# Mutating an antibody Fv against ApaG

The starting design was an antibody Fv modelled against the β-strands of ApaG from *Vibrio atlanticus*.

Target sequence: MDISTPCIKCQVHSKYIEEQSEPSKNRYVFAYIITIKNLSKTTVQLMSRSWLITDSNGKQLTIEGDGVVGQQPVIEANDEYTYTSGTVIETPVGVMQGHYVMTDHKGIDFITEVDPFRLAIPNILN

Starting design: VH: QVQLVQSGAEVKKPGASVKVSCKAFGYTFTKYIMHWVRQAPGQGLEWVGWITPGDGETNYAQKFQGRVTMTRDTSISTAYMELSRLRSDDTAVYYCARQPYDNFFFQIWGQGTMVTVSS VL: DIQMTQSPSSVSASVGDRVTIACRASESFDILVNWYQQRPGKAPQLLIYAASNLMSGVPSRFSGSGSGTDFTLTINSLQPEDFATYYCQQLLGYIATFGGGTKLEIK

A model of the two together, with the target as the first chain:
Amino acid sequence: MDISTPCIKCQVHSKYIEEQSEPSKNRYVFAYIITIKNLSKTTVQLMSRSWLITDSNGKQLTIEGDGVVGQQPVIEANDEYTYTSGTVIETPVGVMQGHYVMTDHKGIDFITEVDPFRLAIPNILN
Amino acid sequence: QVQLVQSGAEVKKPGASVKVSCKAFGYTFTKYIMHWVRQAPGQGLEWVGWITPGDGETNYAQKFQGRVTMTRDTSISTAYMELSRLRSDDTAVYYCARQPYDNFFFQIWGQGTMVTVSS
Amino acid sequence: DIQMTQSPSSVSASVGDRVTIACRASESFDILVNWYQQRPGKAPQLLIYAASNLMSGVPSRFSGSGSGTDFTLTINSLQPEDFATYYCQQLLGYIATFGGGTKLEIK
């Protein structure tokens, strides 16, 4: 029996961009690098993204759109795709989470979840 | 189809004001940042500012502080840029451009609005 | 307060040539530089984001590189349709800064 949502793993590294932030105006700029690994035996394609960003005051930003960084990458079996993006939050700490909608080799859509990751200035406890 | 459609060309005298519109199609207007960029004839691109259509927050380039006002009407998915106290060096094509909150580039642009300031 | 210095301001080249356009930021950034192509009478079009990533549909003869303060756009084997003005841009924290532009004229 083919119980086959393709196995996709996402790794995220985030970084606070101090030089472009203005804490006095509640502007905290973060970059993140996401690597999407296709651990399955078949090709997949990323179709869209959905993000929820929550700052320390509980303010939420939802983001939805086609592709990532203007592309709908095709990721071959046992290959990966890496991209850099970013966002701005109003507090020194926040959390980002969401999912991709992807298409398998048969053209069937599936969801790849991205585990919550922190957006935090350096030296924040917790 | 995602697109931005701007209002038509304007001819103004020095000292007047101009208000350019940018209507969004094919996407949720409040989920993207709207930027304004101008280009004087034969010159480069110059950033004017941005508005976040959801809450109406704005940020203007220092050069335009006090003369530019950016607004929006979310009921018709339209952003506006008003430039007051016009002078001849404000003659330019004015573009709107959309930015996703999670991407640091402008992929979708309006067609541009020519504003001519002459006596 | 970021400045983007772009050079040269114009270049003439022949079809098939390799052309390199430079852009220098006044401060170093971890979020990289974008490149736009603007054809006469048209809005700019995004070619490359984050220094080196080609947008969908951009020919592979275009490439970008650089980090820190120094960035380049290279066109390998120049084609007639590449006649345009090219702009680098830094966009970080929603504040945009453009380079002065490079007009590419094809001989």

Every structure here was predicted, and every reported effect rests on a computed assessment of the interface rather than a measurement. Binder residues are marked VH or VL, and unmarked residues are the target's. Numbering is sequential along each chain, not by an antibody scheme.

CDR-H3 sat at the centre. VH Tyr101 lay against Leu61 and Ile63, VH Asp102 formed a salt bridge with Arg49 and a hydrogen bond with Trp51, and VH Phe104 covered Val29, Gly86 and Thr87. CDR-L1 and CDR-L3 met the stretch from Lys15 to Gln20, CDR-L2 reached the loop at Gly70 and Gln71, and CDR-H1 bonded to Thr62 and Glu64. Each candidate was made from the best design so far, called the parent.

## CDR-L1 and the loops around the centre

VH Lys31Arg with VL Asp30Trp/Leu92Ile gave a predicted gain and became the parent. VL Asp30 had paired with Lys15, whereas the tryptophan spread across Lys15, Ile17, Ala31, Ile33 and Thr84, a largely nonpolar patch that could suit a broad ring. VH Arg31 rested on Thr62 and bonded to its backbone, while VL Ile92 kept Gln20 and Val29 but lacked the leucine's contact with Ile17. No single mutation could be credited.

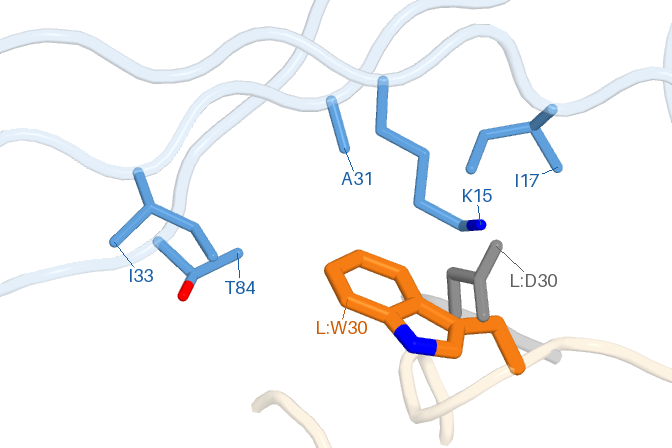
VL Asp30Trp is shown with the old side chain gray, the new one orange, and target Lys15, Ile17, Ala31, Ile33 and Thr84 blue. These views use one predicted model apiece and draw its polar contacts as dashes; some don't hold up in repeat predictions, and the text doesn't count them.

VH Arg31Gly with VL Trp30Asp ranked far lower. Glycine gave up the hold on Thr62, and the aspartate exchanged the ring's packing for a place near the similarly charged Glu19. Lost contact in both chains, perhaps with some repulsion, apparently outweighed new salt bridges to Arg27 and Lys59.

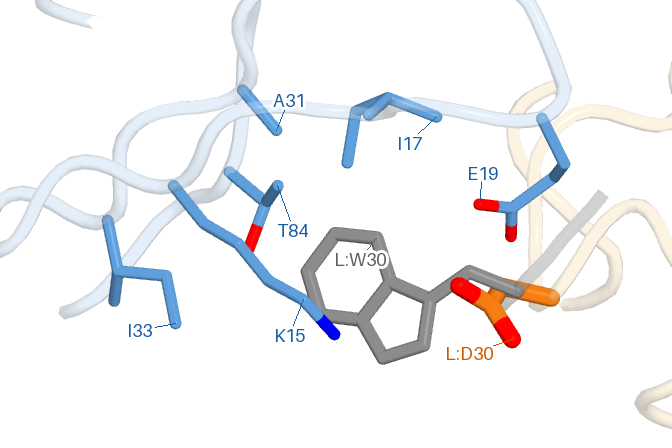
VL Trp30Asp is shown with target Lys15, Ile17, Glu19, Ala31, Ile33 and Thr84.

VH Asn103Thr with VL Leu32Phe brought a slight predicted gain, and both were kept. The asparagine's hydrogen bond to Ser85 gave way to a main-chain bond between VH Thr103 and Gly86. VL Phe32 settled onto Ala31 and Thr84, which leucine had only grazed, so the larger ring may have filled space above the small alanine.

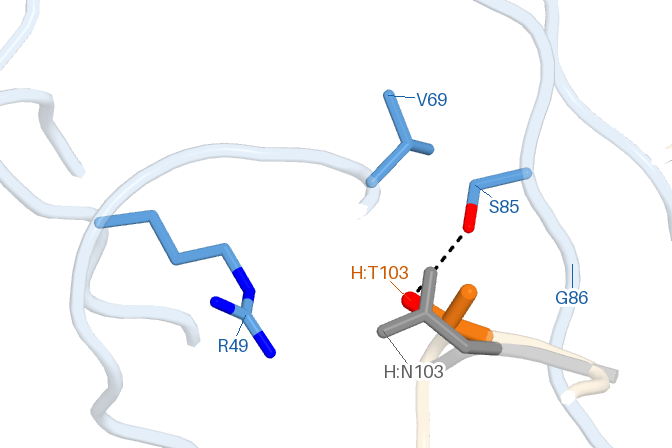
VH Asn103Thr appears beside target Arg49, Val69, Ser85 and Gly86.

VH Gln99His with VL Phe29Leu/Tyr49Asp/Ala51Ser ranked higher and became the parent. At framework position VL 49, aspartate surrendered most of the tyrosine's contact with Val69, while VL Asn53 gained hydrogen bonds to Gln71 and the Val69 backbone. Removing the ring may have let CDR-L2 fit this loop better. VL Leu29 touched Gln20 as phenylalanine had, and VH 99 and VL 51 made no lasting target contact before or after.

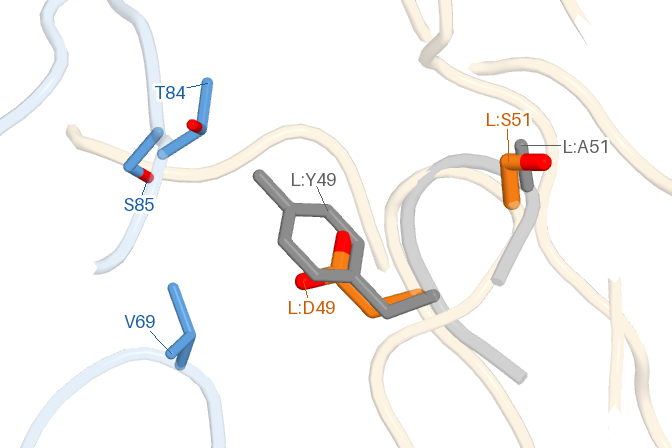
VL Tyr49Asp/Ala51Ser is drawn with target Val69, Thr84 and Ser85.

The reversions VH Arg31Lys and VL Trp30Asp/Asp49Tyr produced a predicted loss. Lysine bonded to Thr62 but lacked the salt bridge that the parent's arginine now made with Glu64. VL Asp30 paired with Lys15 and touched Ile17, leaving Ala31 and Thr84. VL Tyr49 regained Val69, but that added packing did not rescue the candidate.

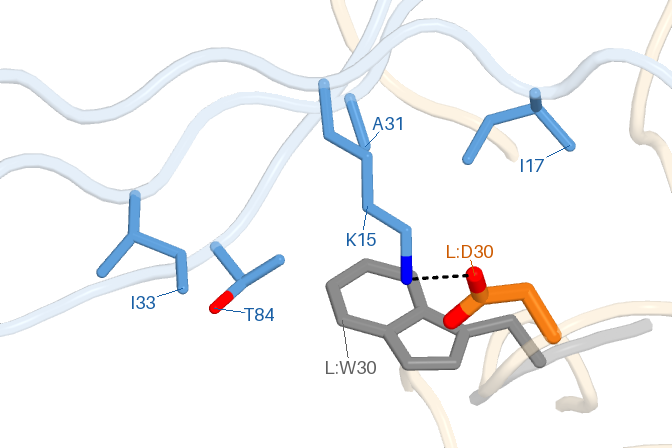
VL Trp30Asp is shown against target Lys15, Ile17, Ala31, Ile33 and Thr84.

VL Trp30Asp/Leu54His ranked about level with the parent, which was retained. A salt bridge to Lys15 again replaced the tryptophan's packing, and VL His54 kept the bond to Gln71, which used the binder's backbone. Unless histidine hid a cost, aspartate was a workable alternative at VL 30. This suggested that the earlier losses depended on the accompanying mutations.

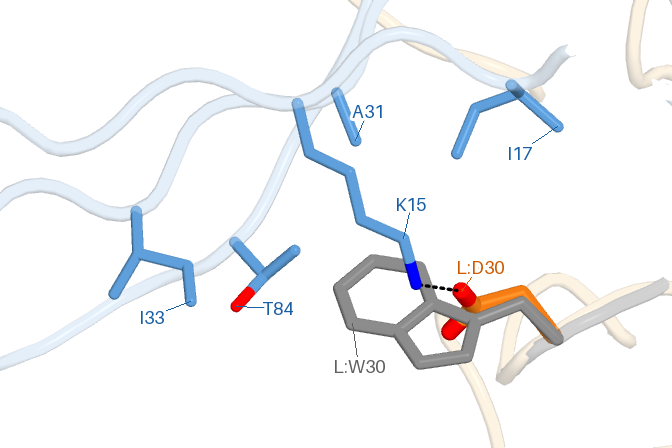
VL Trp30Asp appears with target Lys15, Ile17, Ala31, Ile33 and Thr84.

## The strand face and its edges

VH Phe104Leu with VL Ser28Gln/Phe32Thr/Gly93Ile caused a large predicted loss. The Fv shifted, placing VH Leu104 on Thr84 and Ser85, away from the phenylalanine's site, while VL Ile93 took up Val29, Thr87 and Val88. VL Gln28 and VL Thr32 had no stable contacts, and CDR-H1 lost contacts with Thr62 and Glu64. Removing two rings while adding bulk at a glycine probably changed how the surfaces fitted.

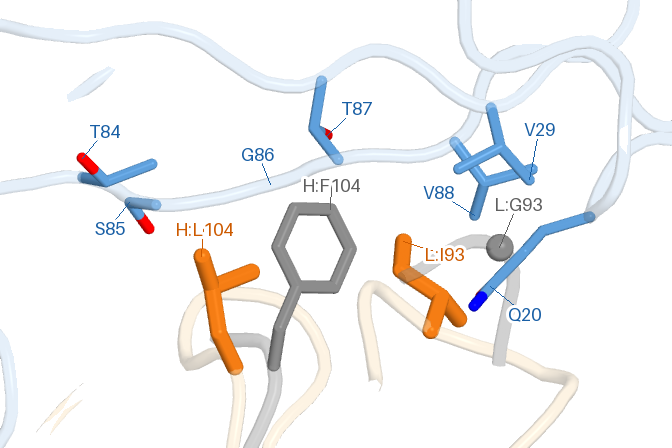
VH Phe104Leu and VL Gly93Ile are shown with target Gln20, Val29 and Thr84 through Val88, the old binder laid onto the new pose.

VH Arg31Ser/Pro100Asp with VL Trp30Glu/Ile92Asp ranked far below the parent. VH Asp100 gained a salt bridge to Arg49 and VL Glu30 one to Lys15, but the glutamate also lay near Glu19. VL Asp92 lost Val29, and VH Ser31 scarcely reached Thr62 and made no bridge to Glu64. The new ion pairs seemingly could not repay the lost packing and the added acid near Glu19.

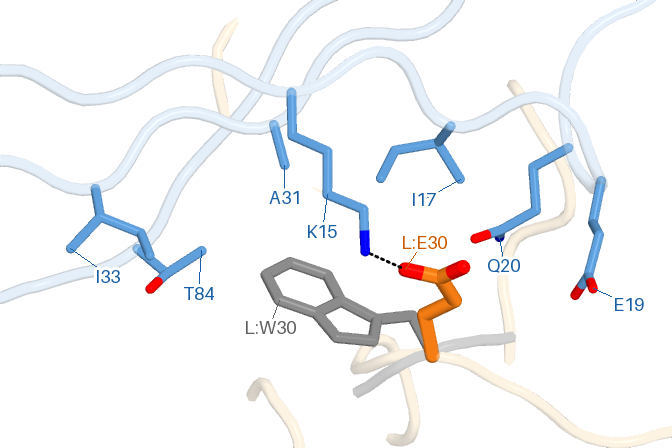
VL Trp30Glu is drawn among target Lys15, Ile17, Glu19, Gln20, Ala31, Ile33 and Thr84.

For VH Phe105Met with VL Ile31Ser/Asn53Ser, the result was a predicted loss. Methionine did not maintain the ring's contact with Val69, and VL Ser31 only brushed Thr84, where isoleucine had packed. VL Ser53 touched Val69 and kept the bond to its backbone, but lost Gln71. Each smaller side chain gave something up, so the cost may have been shared.

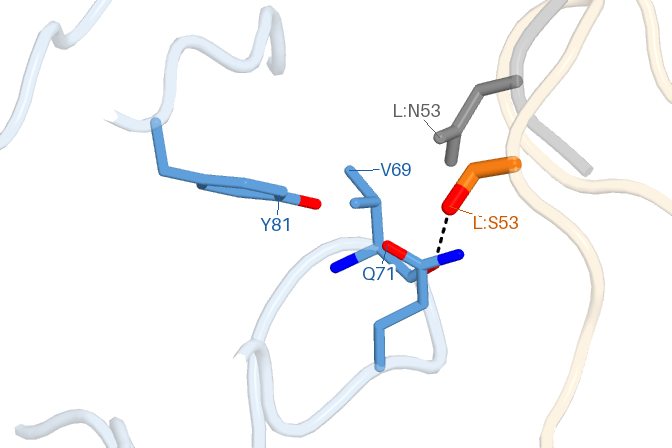
VL Asn53Ser appears beside target Val69, Gln71 and Tyr81.

VH Thr103Asn with VL Phe32Leu/Asp49Tyr/Ile92Phe ranked lower. The main-chain bond to Gly86 survived, so it did not require threonine. VL Phe92 added Ile17 and VL Tyr49 returned to Val69, but VL Leu32 drew back from Ala31 and Thr84, and VH Asp102 lost hydrogen bonds to the target's Tyr32 and Trp51. These central contacts may have mattered more than the added packing.

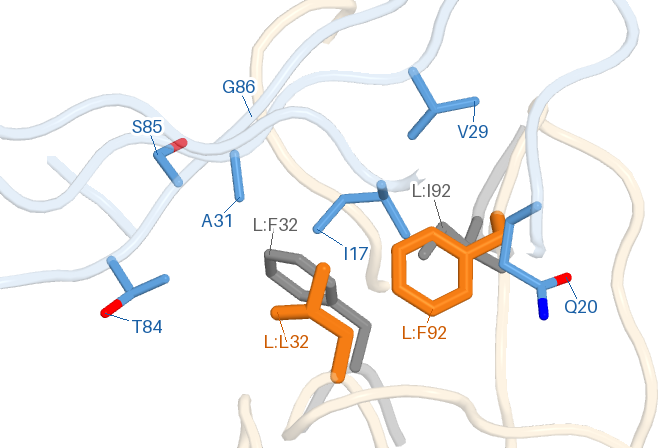
VL Phe32Leu/Ile92Phe is shown with target Ile17, Gln20, Val29, Ala31 and Thr84 through Gly86.

VL Ile31Gln/Met55Thr left the ranking essentially unchanged and was not carried forward. Glutamine replaced packing against Thr84 with a hydrogen bond, either of which a threonine can support. VL Thr55 lost most of the methionine's contact with Val69 and Gly70, and VL Asn53 lost its bonds to that loop. This edge appeared tolerant, although a new salt bridge from VH Asp55 to Lys59 may have compensated.

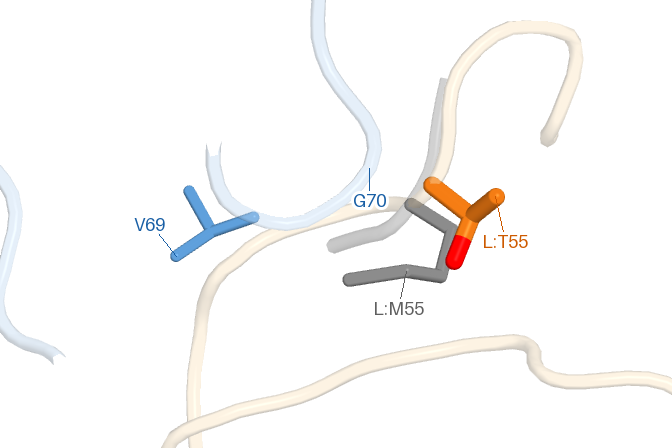
VL Met55Thr is drawn beside target Val69 and Gly70.

## CDR-H3 and its light-chain neighbours

VH Phe104Tyr with VL Ile92Leu/Tyr94Val gave neither a clear predicted gain nor a loss, and the parent stayed. VH Tyr104 remained on Gly86 and Thr87 and added hydrogen bonds to the backbones of Phe30 and Thr87. VL Leu92 reached Ile17 and Arg27, whereas VL Val94 gave up the tyrosine's contacts with Thr87 and Val88. These changes may have cancelled out.

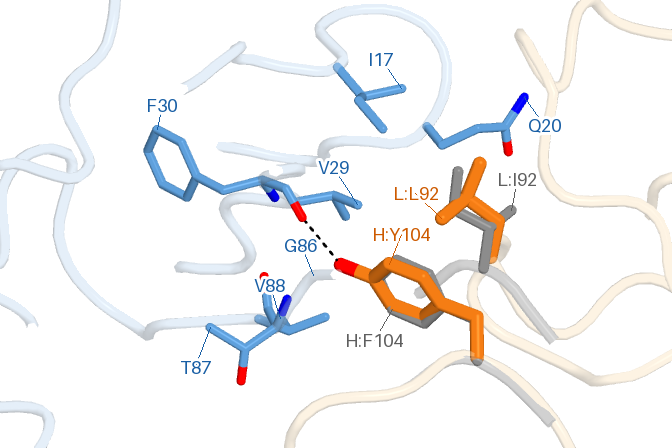
VH Phe104Tyr and VL Ile92Leu appear with target Ile17, Gln20, Val29, Phe30 and Gly86 through Val88.

VH Asp102Ser/Thr103Leu led to a large predicted loss. The Fv could not be placed reliably, so no new contacts could be read. In the parent, VH Asp102 had paired with Arg49, bonded to Trp51 and used its backbone to hold the target's Tyr32 and Ser85. Losing that charged anchor was a likely cause, though the leucine could also have disturbed the pairing with Gly86.

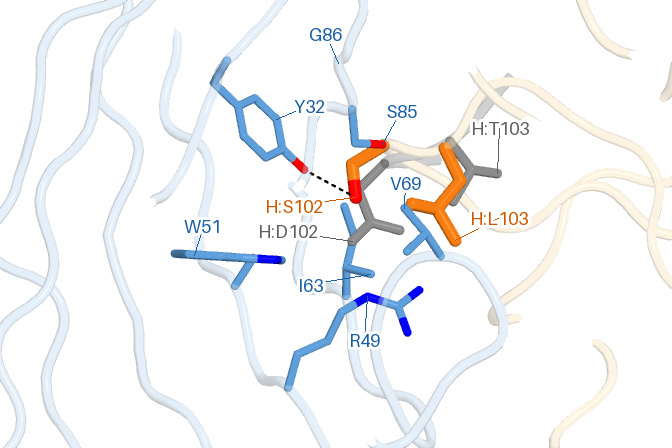
VH Asp102Ser/Thr103Leu is shown with target Tyr32, Arg49, Trp51, Ile63, Val69, Ser85 and Gly86.

VH His99Gly with VL Trp30Asp/Asp49Tyr ranked much lower. VL Asp30 traded packing for the Lys15 salt bridge, and VL Tyr49 lay on Val69, as in an earlier, milder loss. Neither residue at VH 99 held the target, so the contacts did not explain the size of the drop. Glycine may have made CDR-H3 too flexible.

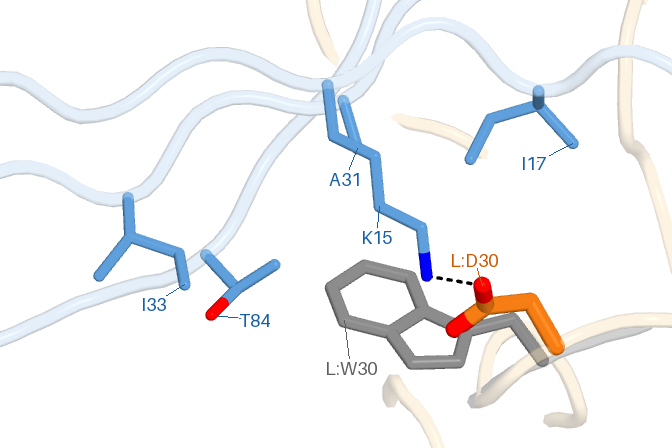
VL Trp30Asp is drawn against target Lys15, Ile17, Ala31, Ile33 and Thr84.

With VH Tyr101Phe/Asp102Tyr and VL Gly93Val, the predicted loss was large. No dependable binding arrangement emerged. Phenylalanine retained the ring that had met Leu61 and Ile63, but tyrosine at VH 102 put a bulky neutral group in place of the partner for Arg49. That seemed the likelier problem, although crowding by VL Val93 could not be excluded.

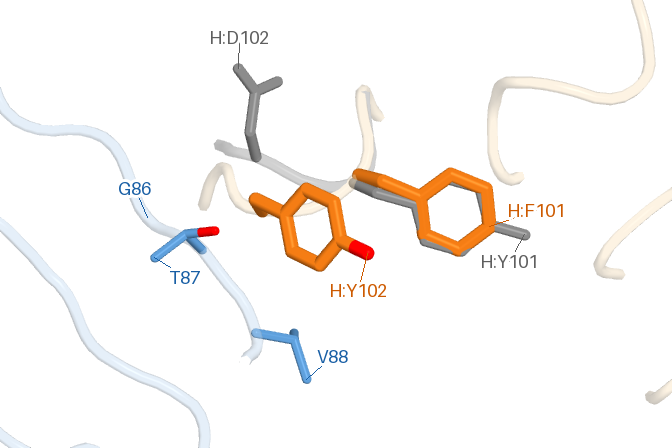
VH Tyr101Phe/Asp102Tyr is shown with target Gly86, Thr87 and Val88, the old binder laid onto the new pose.

VL Trp30Tyr/Gly93Trp ranked below the parent. Tyrosine kept Lys15, Ile17 and Ala31 but missed Thr84. VL Trp93 bonded to Gln20 and lay against it and Arg27, where glycine had made only glancing contacts. These additions did not explain the loss, which might reflect the smaller ring at VL 30 or a CDR-L3 shape that preferred glycine.

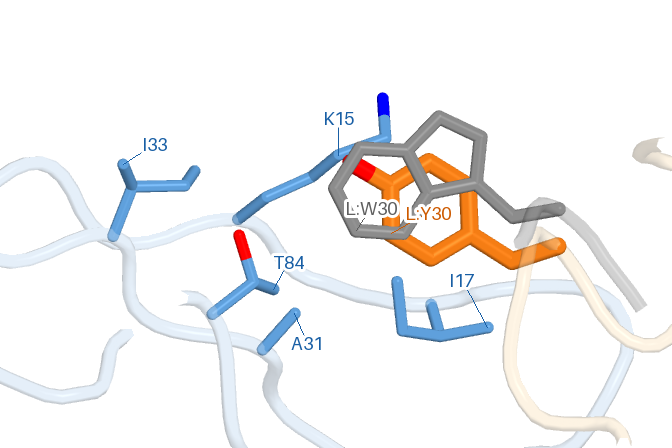
VL Trp30Tyr appears with target Lys15, Ile17, Ala31, Ile33 and Thr84.

## The whole interface

The best design carried VH Lys31Arg/Gln99His/Asn103Thr and VL Phe29Leu/Asp30Trp/Leu32Phe/Tyr49Asp/Ala51Ser/Leu92Ile. It ranked far higher than the start, and its interface was predicted with confidence.

Final design: VH: QVQLVQSGAEVKKPGASVKVSCKAFGYTFTRYIMHWVRQAPGQGLEWVGWITPGDGETNYAQKFQGRVTMTRDTSISTAYMELSRLRSDDTAVYYCARHPYDTFFFQIWGQGTMVTVSS VL: DIQMTQSPSSVSASVGDRVTIACRASESLWIFVNWYQQRPGKAPQLLIDASSNLMSGVPSRFSGSGSGTDFTLTINSLQPEDFATYYCQQLIGYIATFGGGTKLEIK

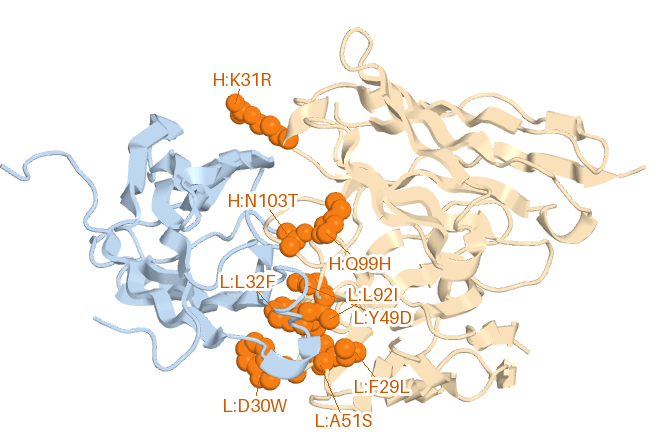
The whole final complex is shown with the target pale blue, the binder pale orange and side chains that differ from the start as orange spheres.

Because mutations always came in groups, the preferences at single positions are inferences. The predictions favored a CDR-H3 with aspartate at VH 102 facing Arg49 and Trp51, surrounded by aromatic rings: VH 101 on Leu61 and Ile63, phenylalanine or tyrosine at VH 104 over Gly86 and Thr87, and VH 105 on Val69. Around this core they favored arginine at VH 31 for Thr62 and Glu64, phenylalanine at VL 32 over Ala31 and Thr84, an aliphatic residue at VL 92 against Val29, and aspartate over tyrosine at VL 49. Tryptophan at VL 30 covered the Ile17 patch, although one candidate with aspartate there did about as well.

The predictions argued against replacing VH Asp102, shrinking VH 31 or the central rings, placing glycine at VH 99, enlarging VL Gly93, and trading nonpolar contact for extra acids near Glu19.